# Mutating a minibinder against 3,4-dihydroxy-2-butanone-4-phosphate synthase

The target is 3,4-dihydroxy-2-butanone-4-phosphate synthase from Actinophytocola sp.

Target sequence: MSAVLEPPATREPAQVAQAVAEIRAGRMAVLFDEAADEGVLVLAAGMATKRTVAAMIRHTSGLLRAAMPAADLDRLAIPPMVARHDEPGQSRFAVAVDAATGITTGISAGDRALVFRILADPTSVPGDLIRPGHVIPERVAFGGVLERPCRAEGAVELTRWAGVGPVAVIGELTDDVGTVLGWAGSVAFAHEHQVPIVTIADLVSDQSGSGPGVSPLSPTYAPK

Starting binder sequence: DDDDEEEDKIELRKQYRFFMKYLDKYRKKGASPEDLEEFKRWMRVQLQLLIDSIAERRRRRRR

Predicted starting complex, target first:
């Protein structure tokens, strides 16, 4: 009873390892942002599919972001949405993009999945994308979650630890009317959908799990 | 059909609430009038893209 009313102690390495394993497999994990009291769904952008993006659309705000390194955004010539990003904790949205070819309207789960894969592909070039579009890149701090303990940096940390590239798909968990889920709702979602839940604090405190390739064990990259 | 129309309304509502949430955050953090107008302009583009995509999806169904 009382464990449901407060975040459980998820600082054990096994809880983070479960989230990393699911991300490595192209599946979702919940990242809970304690400061905002908001649950965030995460999956690896390089492994995004029509099916997994459809699940993201259904269970979140539907306004999906690609959390990614500034260097990749600069390479792709994707500018910031607003000129100034100096405030601590402020989301660093960039101009939204669509794939230049191979899509229909741009809004479908399949069309957005293609954009996520393009953004995650280190060989992509600015001409692979058009601006504006339906997928919102979000710049992450160079120093990651230790520099900025925010949802975008935490999501990228998970994908880096999973060894599946540094680009994460994120969206805030919502109910059907668009109210963002707090801790209790996020735990209920995680239980119902059999996905792991971790907090940003878990990622900050798990210093042995930092860096790509720490667990090169499983060939579970193949999305279903 | 009616399920598709309800789904479109839910997505539009969710996106609108998301943008209003972030606009409010910008105001509270003291964003300049220029930054607020840039965000509002971007917000209008995103909402219009959704509206246009919904209309195109409905047009394709009628074929």
């Amino acid at each position: 009873m009382s464990a449901v009313l407060e975040p459980p102690a998820t600082r054990e390495p096994a809880q983070v390892a479960q989230a990393v394993a699911e991300i490595r497999a192209g599946r979702m994990a919940v990242l809970f942002d304690e400061a905002a009291d908001e649950g965030v769904l995460v999956l690896a952008a390089g492994m995004a599919t029509k099916r997994t993006v459809a699940a993201m659309i259904r269970h979140t705000s539907g306004l999906l972001r690609a959390a990614m390194p500034a260097a990749d955004l600069d390479r792709l010539a994707i500018p910031p949405m607003v000129a100034r990003h100096d405030e601590p904790g402020q989301s660093r949205f960039a101009v939204a993009v669509d794939a230049a070819t191979g899509i229909t309207t741009g809004i479908s789960a399949g069309d957005r999945a293609l954009v996520f894969r393009i953004l995650a592909d280190p060989t992509s070039v600015p001409g692979d994308l058009i601006r504006p579009g339906h997928v919102i890149p979000e710049r992450v701090a160079f120093g990651g979650v230790l520099e900025r303990p925010c949802r975008a940096e935490g999501a990228v940390e998970l994908t880096r630890w999973a060894g599946v590239g540094p680009v994460a798909v994120i969206g805030e968990l919502t109910d059907d009317v668009g109210t963002v889920l707090g801790w209790a709702g996020s735990v209920a979602f995680a239980h119902e959908h059999q996905v792991p839940i971790v907090t940003i604090a878990d990622l900050v405190s798990d210093q042995s799990g930092s860096g790509p390739g720490v667990s090169p064990l499983s060939p579970t990259y193949a999305p279903k | 059909d009616d399920d598709d129309e309800e789904e479109d309304k839910i997505e539009l509502r969710k996106q609108y609430r998301f943008f209003m949430k972030y606009l409010d955050k910008y105001r509270k953090k003291g964003a300049s009038p220029e930054d607020l107008e840039e965000f509002k302009r971007w917000m209008r583009v995103q909402l219009q893209l959704l509206i246009d995509s919904i209309a195109e999806r409905r047009r394709r169904r009628r074929r």

All structures and outcomes here are computed predictions, not laboratory measurements.

Design 1. F18E puts a negative charge in place of an aromatic ring on the binder's first helix. The starting binder has no reliable placement on the target, so F18's contacts are unknown. Predicted affinity is lower, and the start remains the baseline. The variant cannot be placed reliably either, leaving the loss unexplained.

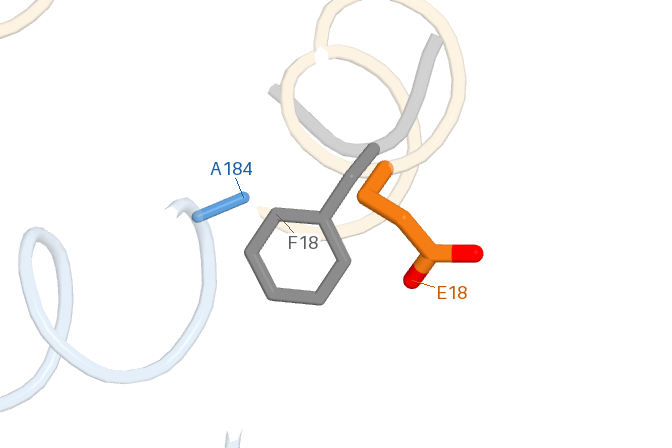
F18E near target A184, with the old binder overlaid on the new pose, the old side chain gray, the new one orange and the target blue. These views use one predicted model apiece and draw its polar contacts as dashes; the description keeps to bonds found in a majority of the models.

Design 2. A31V enlarges a binder loop residue whose contacts are likewise unknown. This design is predicted to bind better and becomes the baseline. The binder now has a defined position, but V31 makes no consistent target contact to explain the gain.

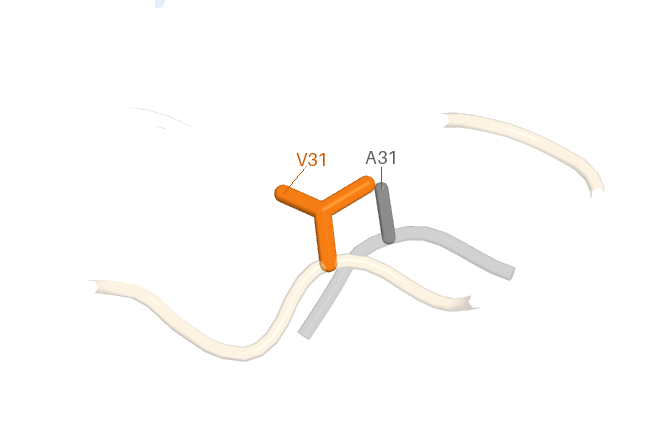
A31V, with no target residue near enough to draw.

Design 3. P33K replaces a proline in the binder's second helix that has no lasting contact with the target. Predicted affinity is lower, so proline stays. The binder's placement becomes uncertain; proline's rigidity may help set the start of the helix.

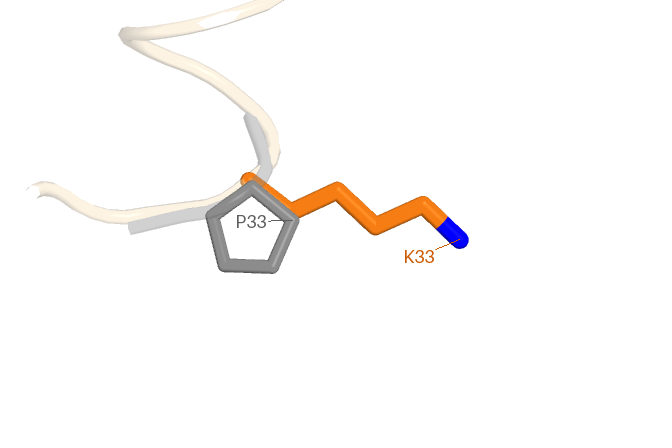
P33K, with no target residue within drawing range.

Design 4. Y22F+E38R+E56I alters three interface positions. Binder Y22 hydrogen-bonds to target S91 and rests against S91 and F93, while binder E38 and E56 touch target V82 and T105, respectively. The combination is predicted to bind far worse and is dropped. No dependable pose remains. The lost hydroxyl or either lost negative charge could be responsible.

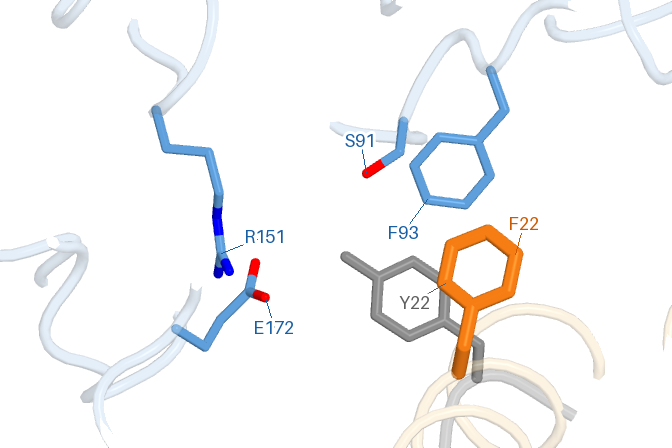
Y22F overlaid on the earlier pose, with target S91, F93, R151 and E172.

Design 5. F18L substitutes leucine for the ring that now sits against target S61, L63, R65, F93 and E172. Predicted affinity is much lower, and the baseline stands. The binder loses its defined position, suggesting that hydrophobicity alone is not enough here.

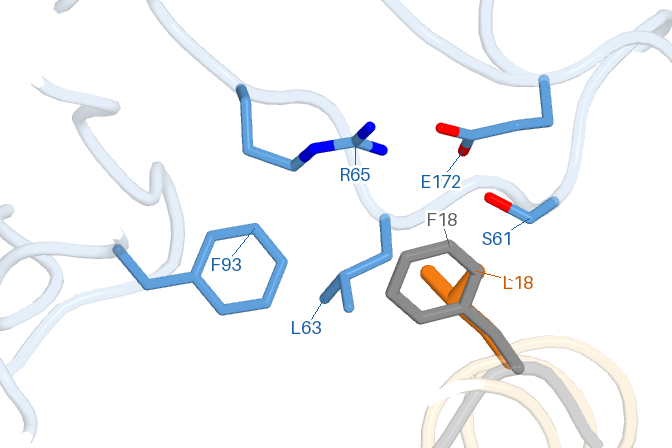
F18L overlaid on the earlier pose, with target S61, L63, R65, F93 and E172.

Design 6. W42K replaces a tryptophan that touches target M81 and V95 and hydrogen-bonds to the M81 backbone. Predicted affinity is essentially unchanged, so the baseline is retained. Lysine loses V95 but preserves both interactions with M81, which suggests the large ring is dispensable.

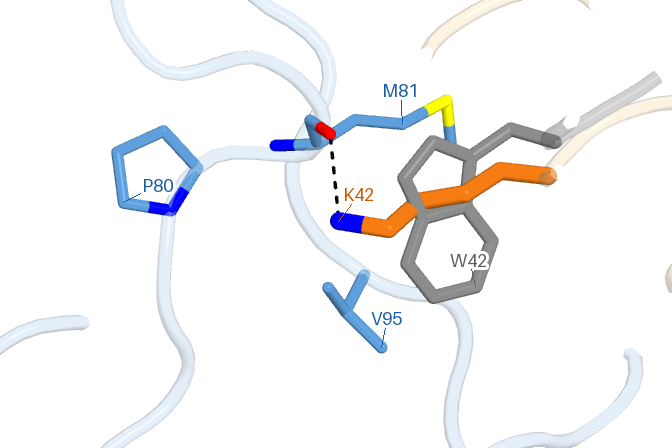
W42K beside target P80, M81 and V95.

Design 7. K14Y changes a lysine that hydrogen-bonds to target T174 and the backbones of R58 and T60, and lies against S61 and G178. The variant is predicted to bind much worse, so K14 stays. No reliable pose emerges. A bulky tyrosine probably cannot replace an ammonium group that donates hydrogen bonds in several directions.

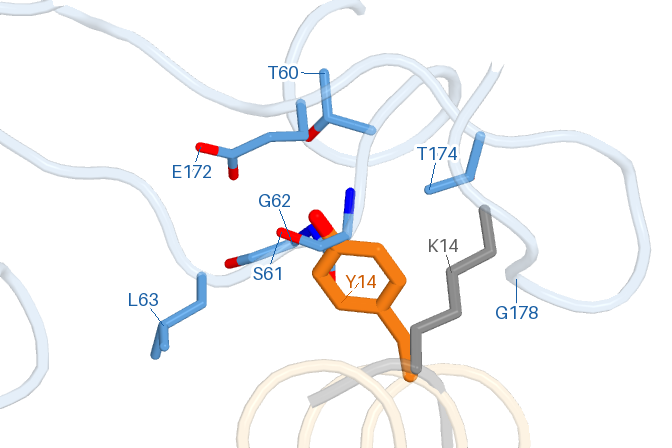
K14Y overlaid on the earlier pose, with target residues including T60, S61, T174 and G178.

Design 8. E11W replaces a glutamate that touches target G62 and forms a salt bridge with target R112. Predicted affinity is far lower, and the mutation is discarded. The binder can no longer be placed with confidence, plausibly because tryptophan removes the charge pairing while adding bulk.

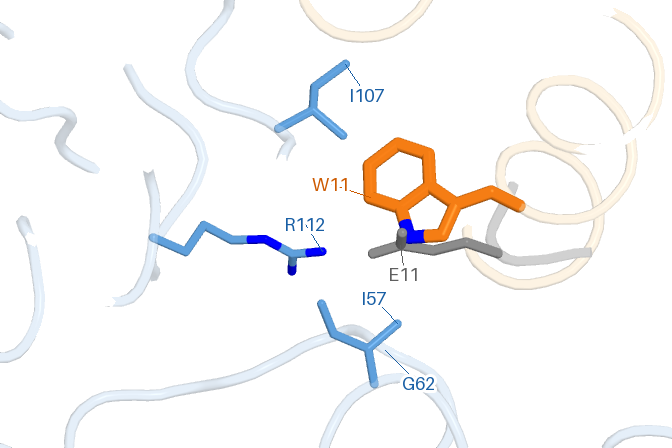
E11W with target I57, G62, I107 and R112.

Design 9. F18M offers methionine in place of the ring lying against target S61, L63, R65, F93 and E172. The design is predicted to bind far better and becomes the baseline. M18 keeps target S61, L63 and E172, while binder Y22 trades its hydrogen bond to target S91 for bonds to R65 and E172. A flexible, unbranched chain may fit where branched leucine cannot, while leaving Y22 more room than phenylalanine does.

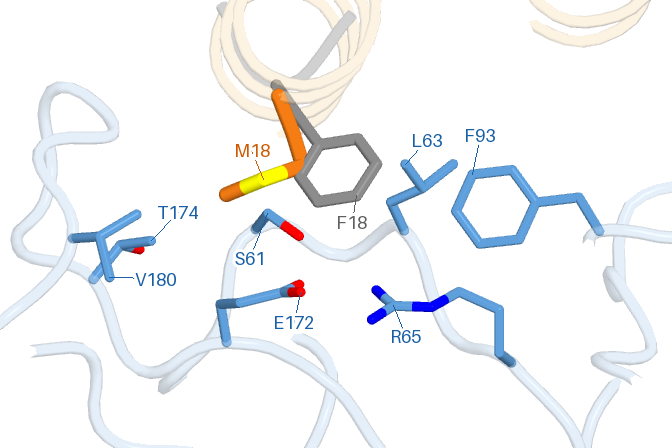
F18M among target residues including S61, L63, R65, F93 and E172.

Design 10. Q15H changes a glutamine that nestles against target G62 and L63 and hydrogen-bonds to the G62 backbone. Much lower predicted affinity keeps Q15 in place. Histidine retains these contacts and adds a bond to the target S61 backbone, but binder E11 and R57 lose their packing with target G62 and I107, respectively. The rigid ring may shift the binder at a cost elsewhere.

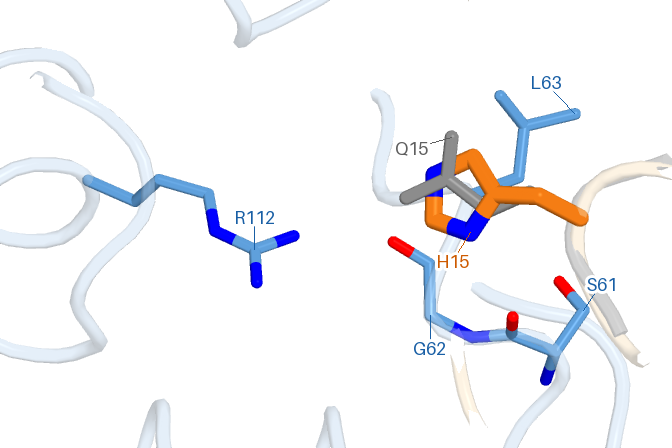
Q15H with target S61, G62, L63 and R112.

Design 11. D35S+W42K+L50F modifies the second helix. Binder D35 touches target V82 and forms a salt bridge with R84; binder W42 contacts target M81 and V95; and binder L50 meets target I107. Predicted affinity is higher, and all three mutations join the baseline. S35 hydrogen-bonds to target D86, K42 holds target M81, and F50 rests on target I107. On the first helix, binder E11, Q15 and M18 gain contacts, although a few others disappear, including binder K14's bond to target T174. W42K alone was neutral earlier, hinting that the other mutations matter, but neither is isolated.

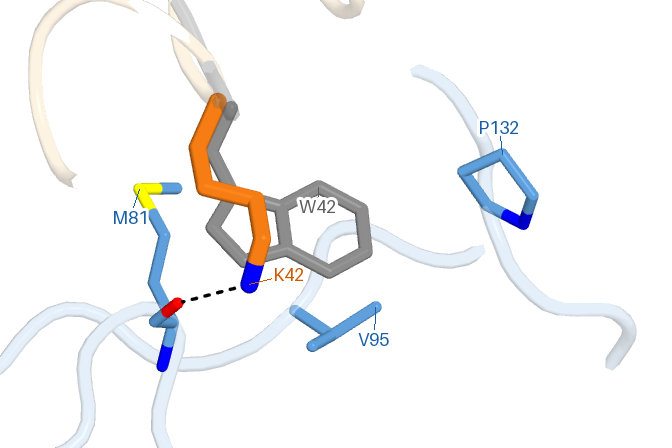
W42K with target M81, V95 and P132.

Design 12. K21H replaces a lysine that forms a salt bridge with target E38 and touches target V180. The variant is predicted to bind about as well and is not adopted. Histidine hydrogen-bonds to and leans against the same glutamate, perhaps compensating for the lost ion pair.

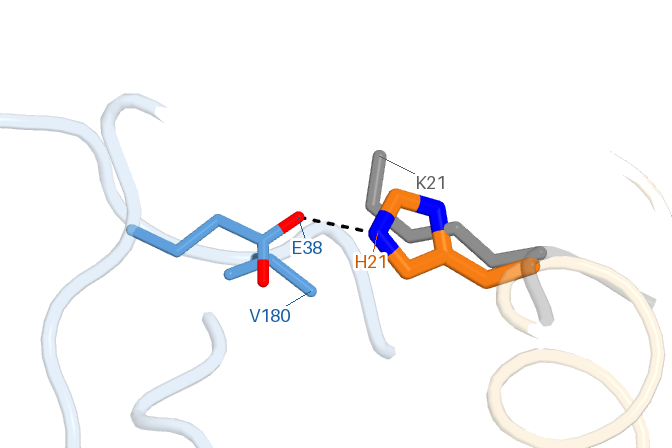
K21H beside target E38 and V180.

Design 13. F39M removes a ring that contacts target M81, V82 and F93. This design is predicted to bind worse, so F39 remains. Methionine keeps M81 and V82 but misses F93, and binder E11 and K14 lose contacts even as binder D8 gains some. The ring probably spans this hydrophobic patch more fully.

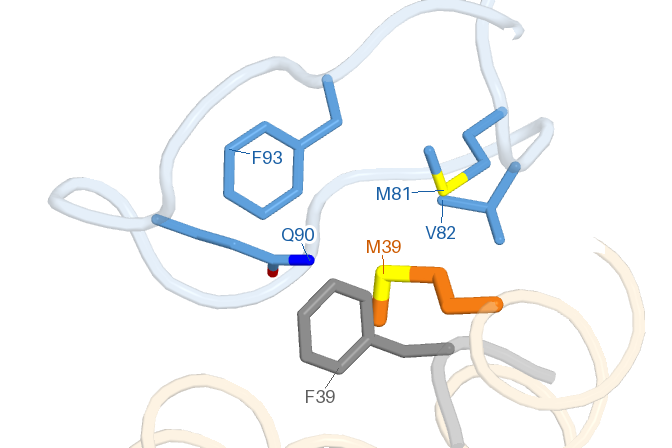
F39M with target M81, V82, Q90 and F93.

Design 14. D2T+K29A+I54V changes peripheral binder residues: D2 has no persistent partner, K29 grazes target E87 and G89, and I54 just reaches target I107. Predicted affinity holds about level, and the baseline is kept. T2 remains free, A29 brushes target E87, and V54 settles against target I107. These positions seem tolerant, though opposing effects could cancel.

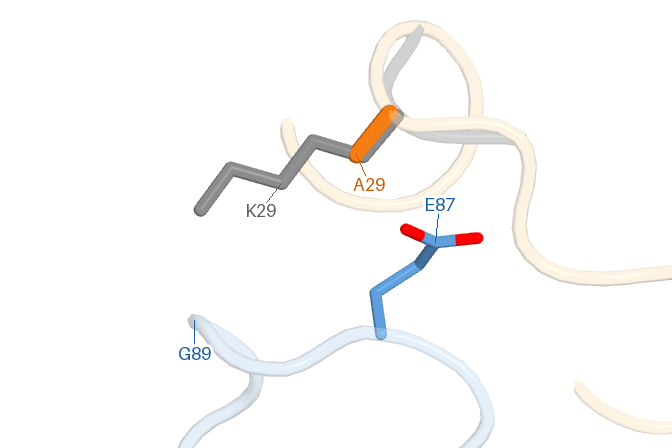
K29A near target E87 and G89.

Design 15. M18L+E38A+L49D alters three packing residues. Binder M18 contacts target S61, L63, E172 and V180; binder E38 touches target V82; and binder L49 covers target P132, G133 and H134. Predicted affinity is far lower, and the set is rejected. No trustworthy pose survives. Leucine at position 18 was already unfavorable, and burying aspartate at 49 could be costly, but the contributions cannot be separated.

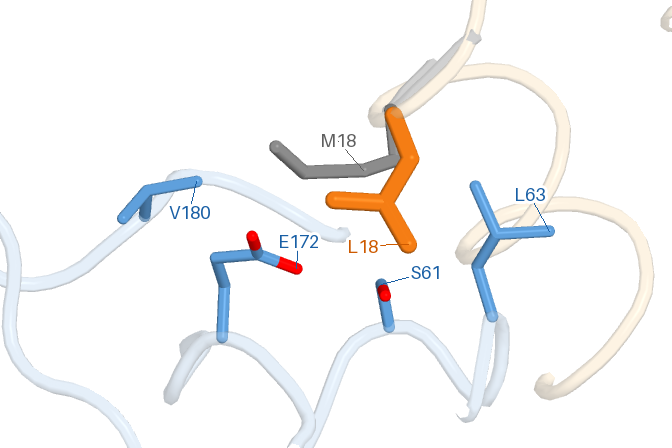
M18L overlaid on the earlier pose, with target S61, L63, E172 and V180.

The best overall is design 11, carrying F18M+A31V+D35S+W42K+L50F. It has a confidently modelled interface and is predicted to bind far better than the start.

Final binder sequence: DDDDEEEDKIELRKQYRMFMKYLDKYRKKGVSPESLEEFKRKMRVQLQLFIDSIAERRRRRRR

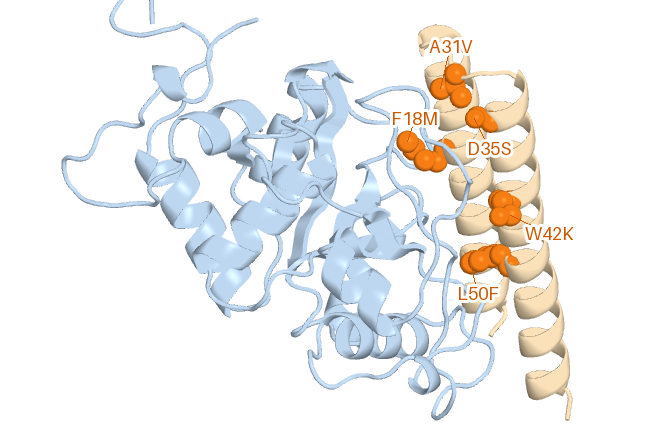
The final complex, with the target pale blue, the binder pale orange and side chains that differ from the start as orange spheres.

On the binder's first helix, the predictions favor flexible, hydrophobic M18 against target L63, surrounded by specific polar groups. Acidic E11 pairs with target R112, K14 and Q15 hydrogen-bond to the target backbone between R58 and G62, and Y22 reaches target R65 and E172. Either lysine or histidine at 21 can engage target E38.

Further along the binder, they favor V31 and P33 around the turn and aromatic F39 against target M81, V82 and F93. Position 42 accepts lysine or tryptophan as a donor to the target M81 backbone. Hydrophobic L49 and F50 cover target P132 and I107, and S35 bonds to target D86, though none is tested alone. The predictions argue against large aromatics at binder positions 11 and 14, histidine at 15, leucine or glutamate at 18, lysine at 33 and methionine at 39.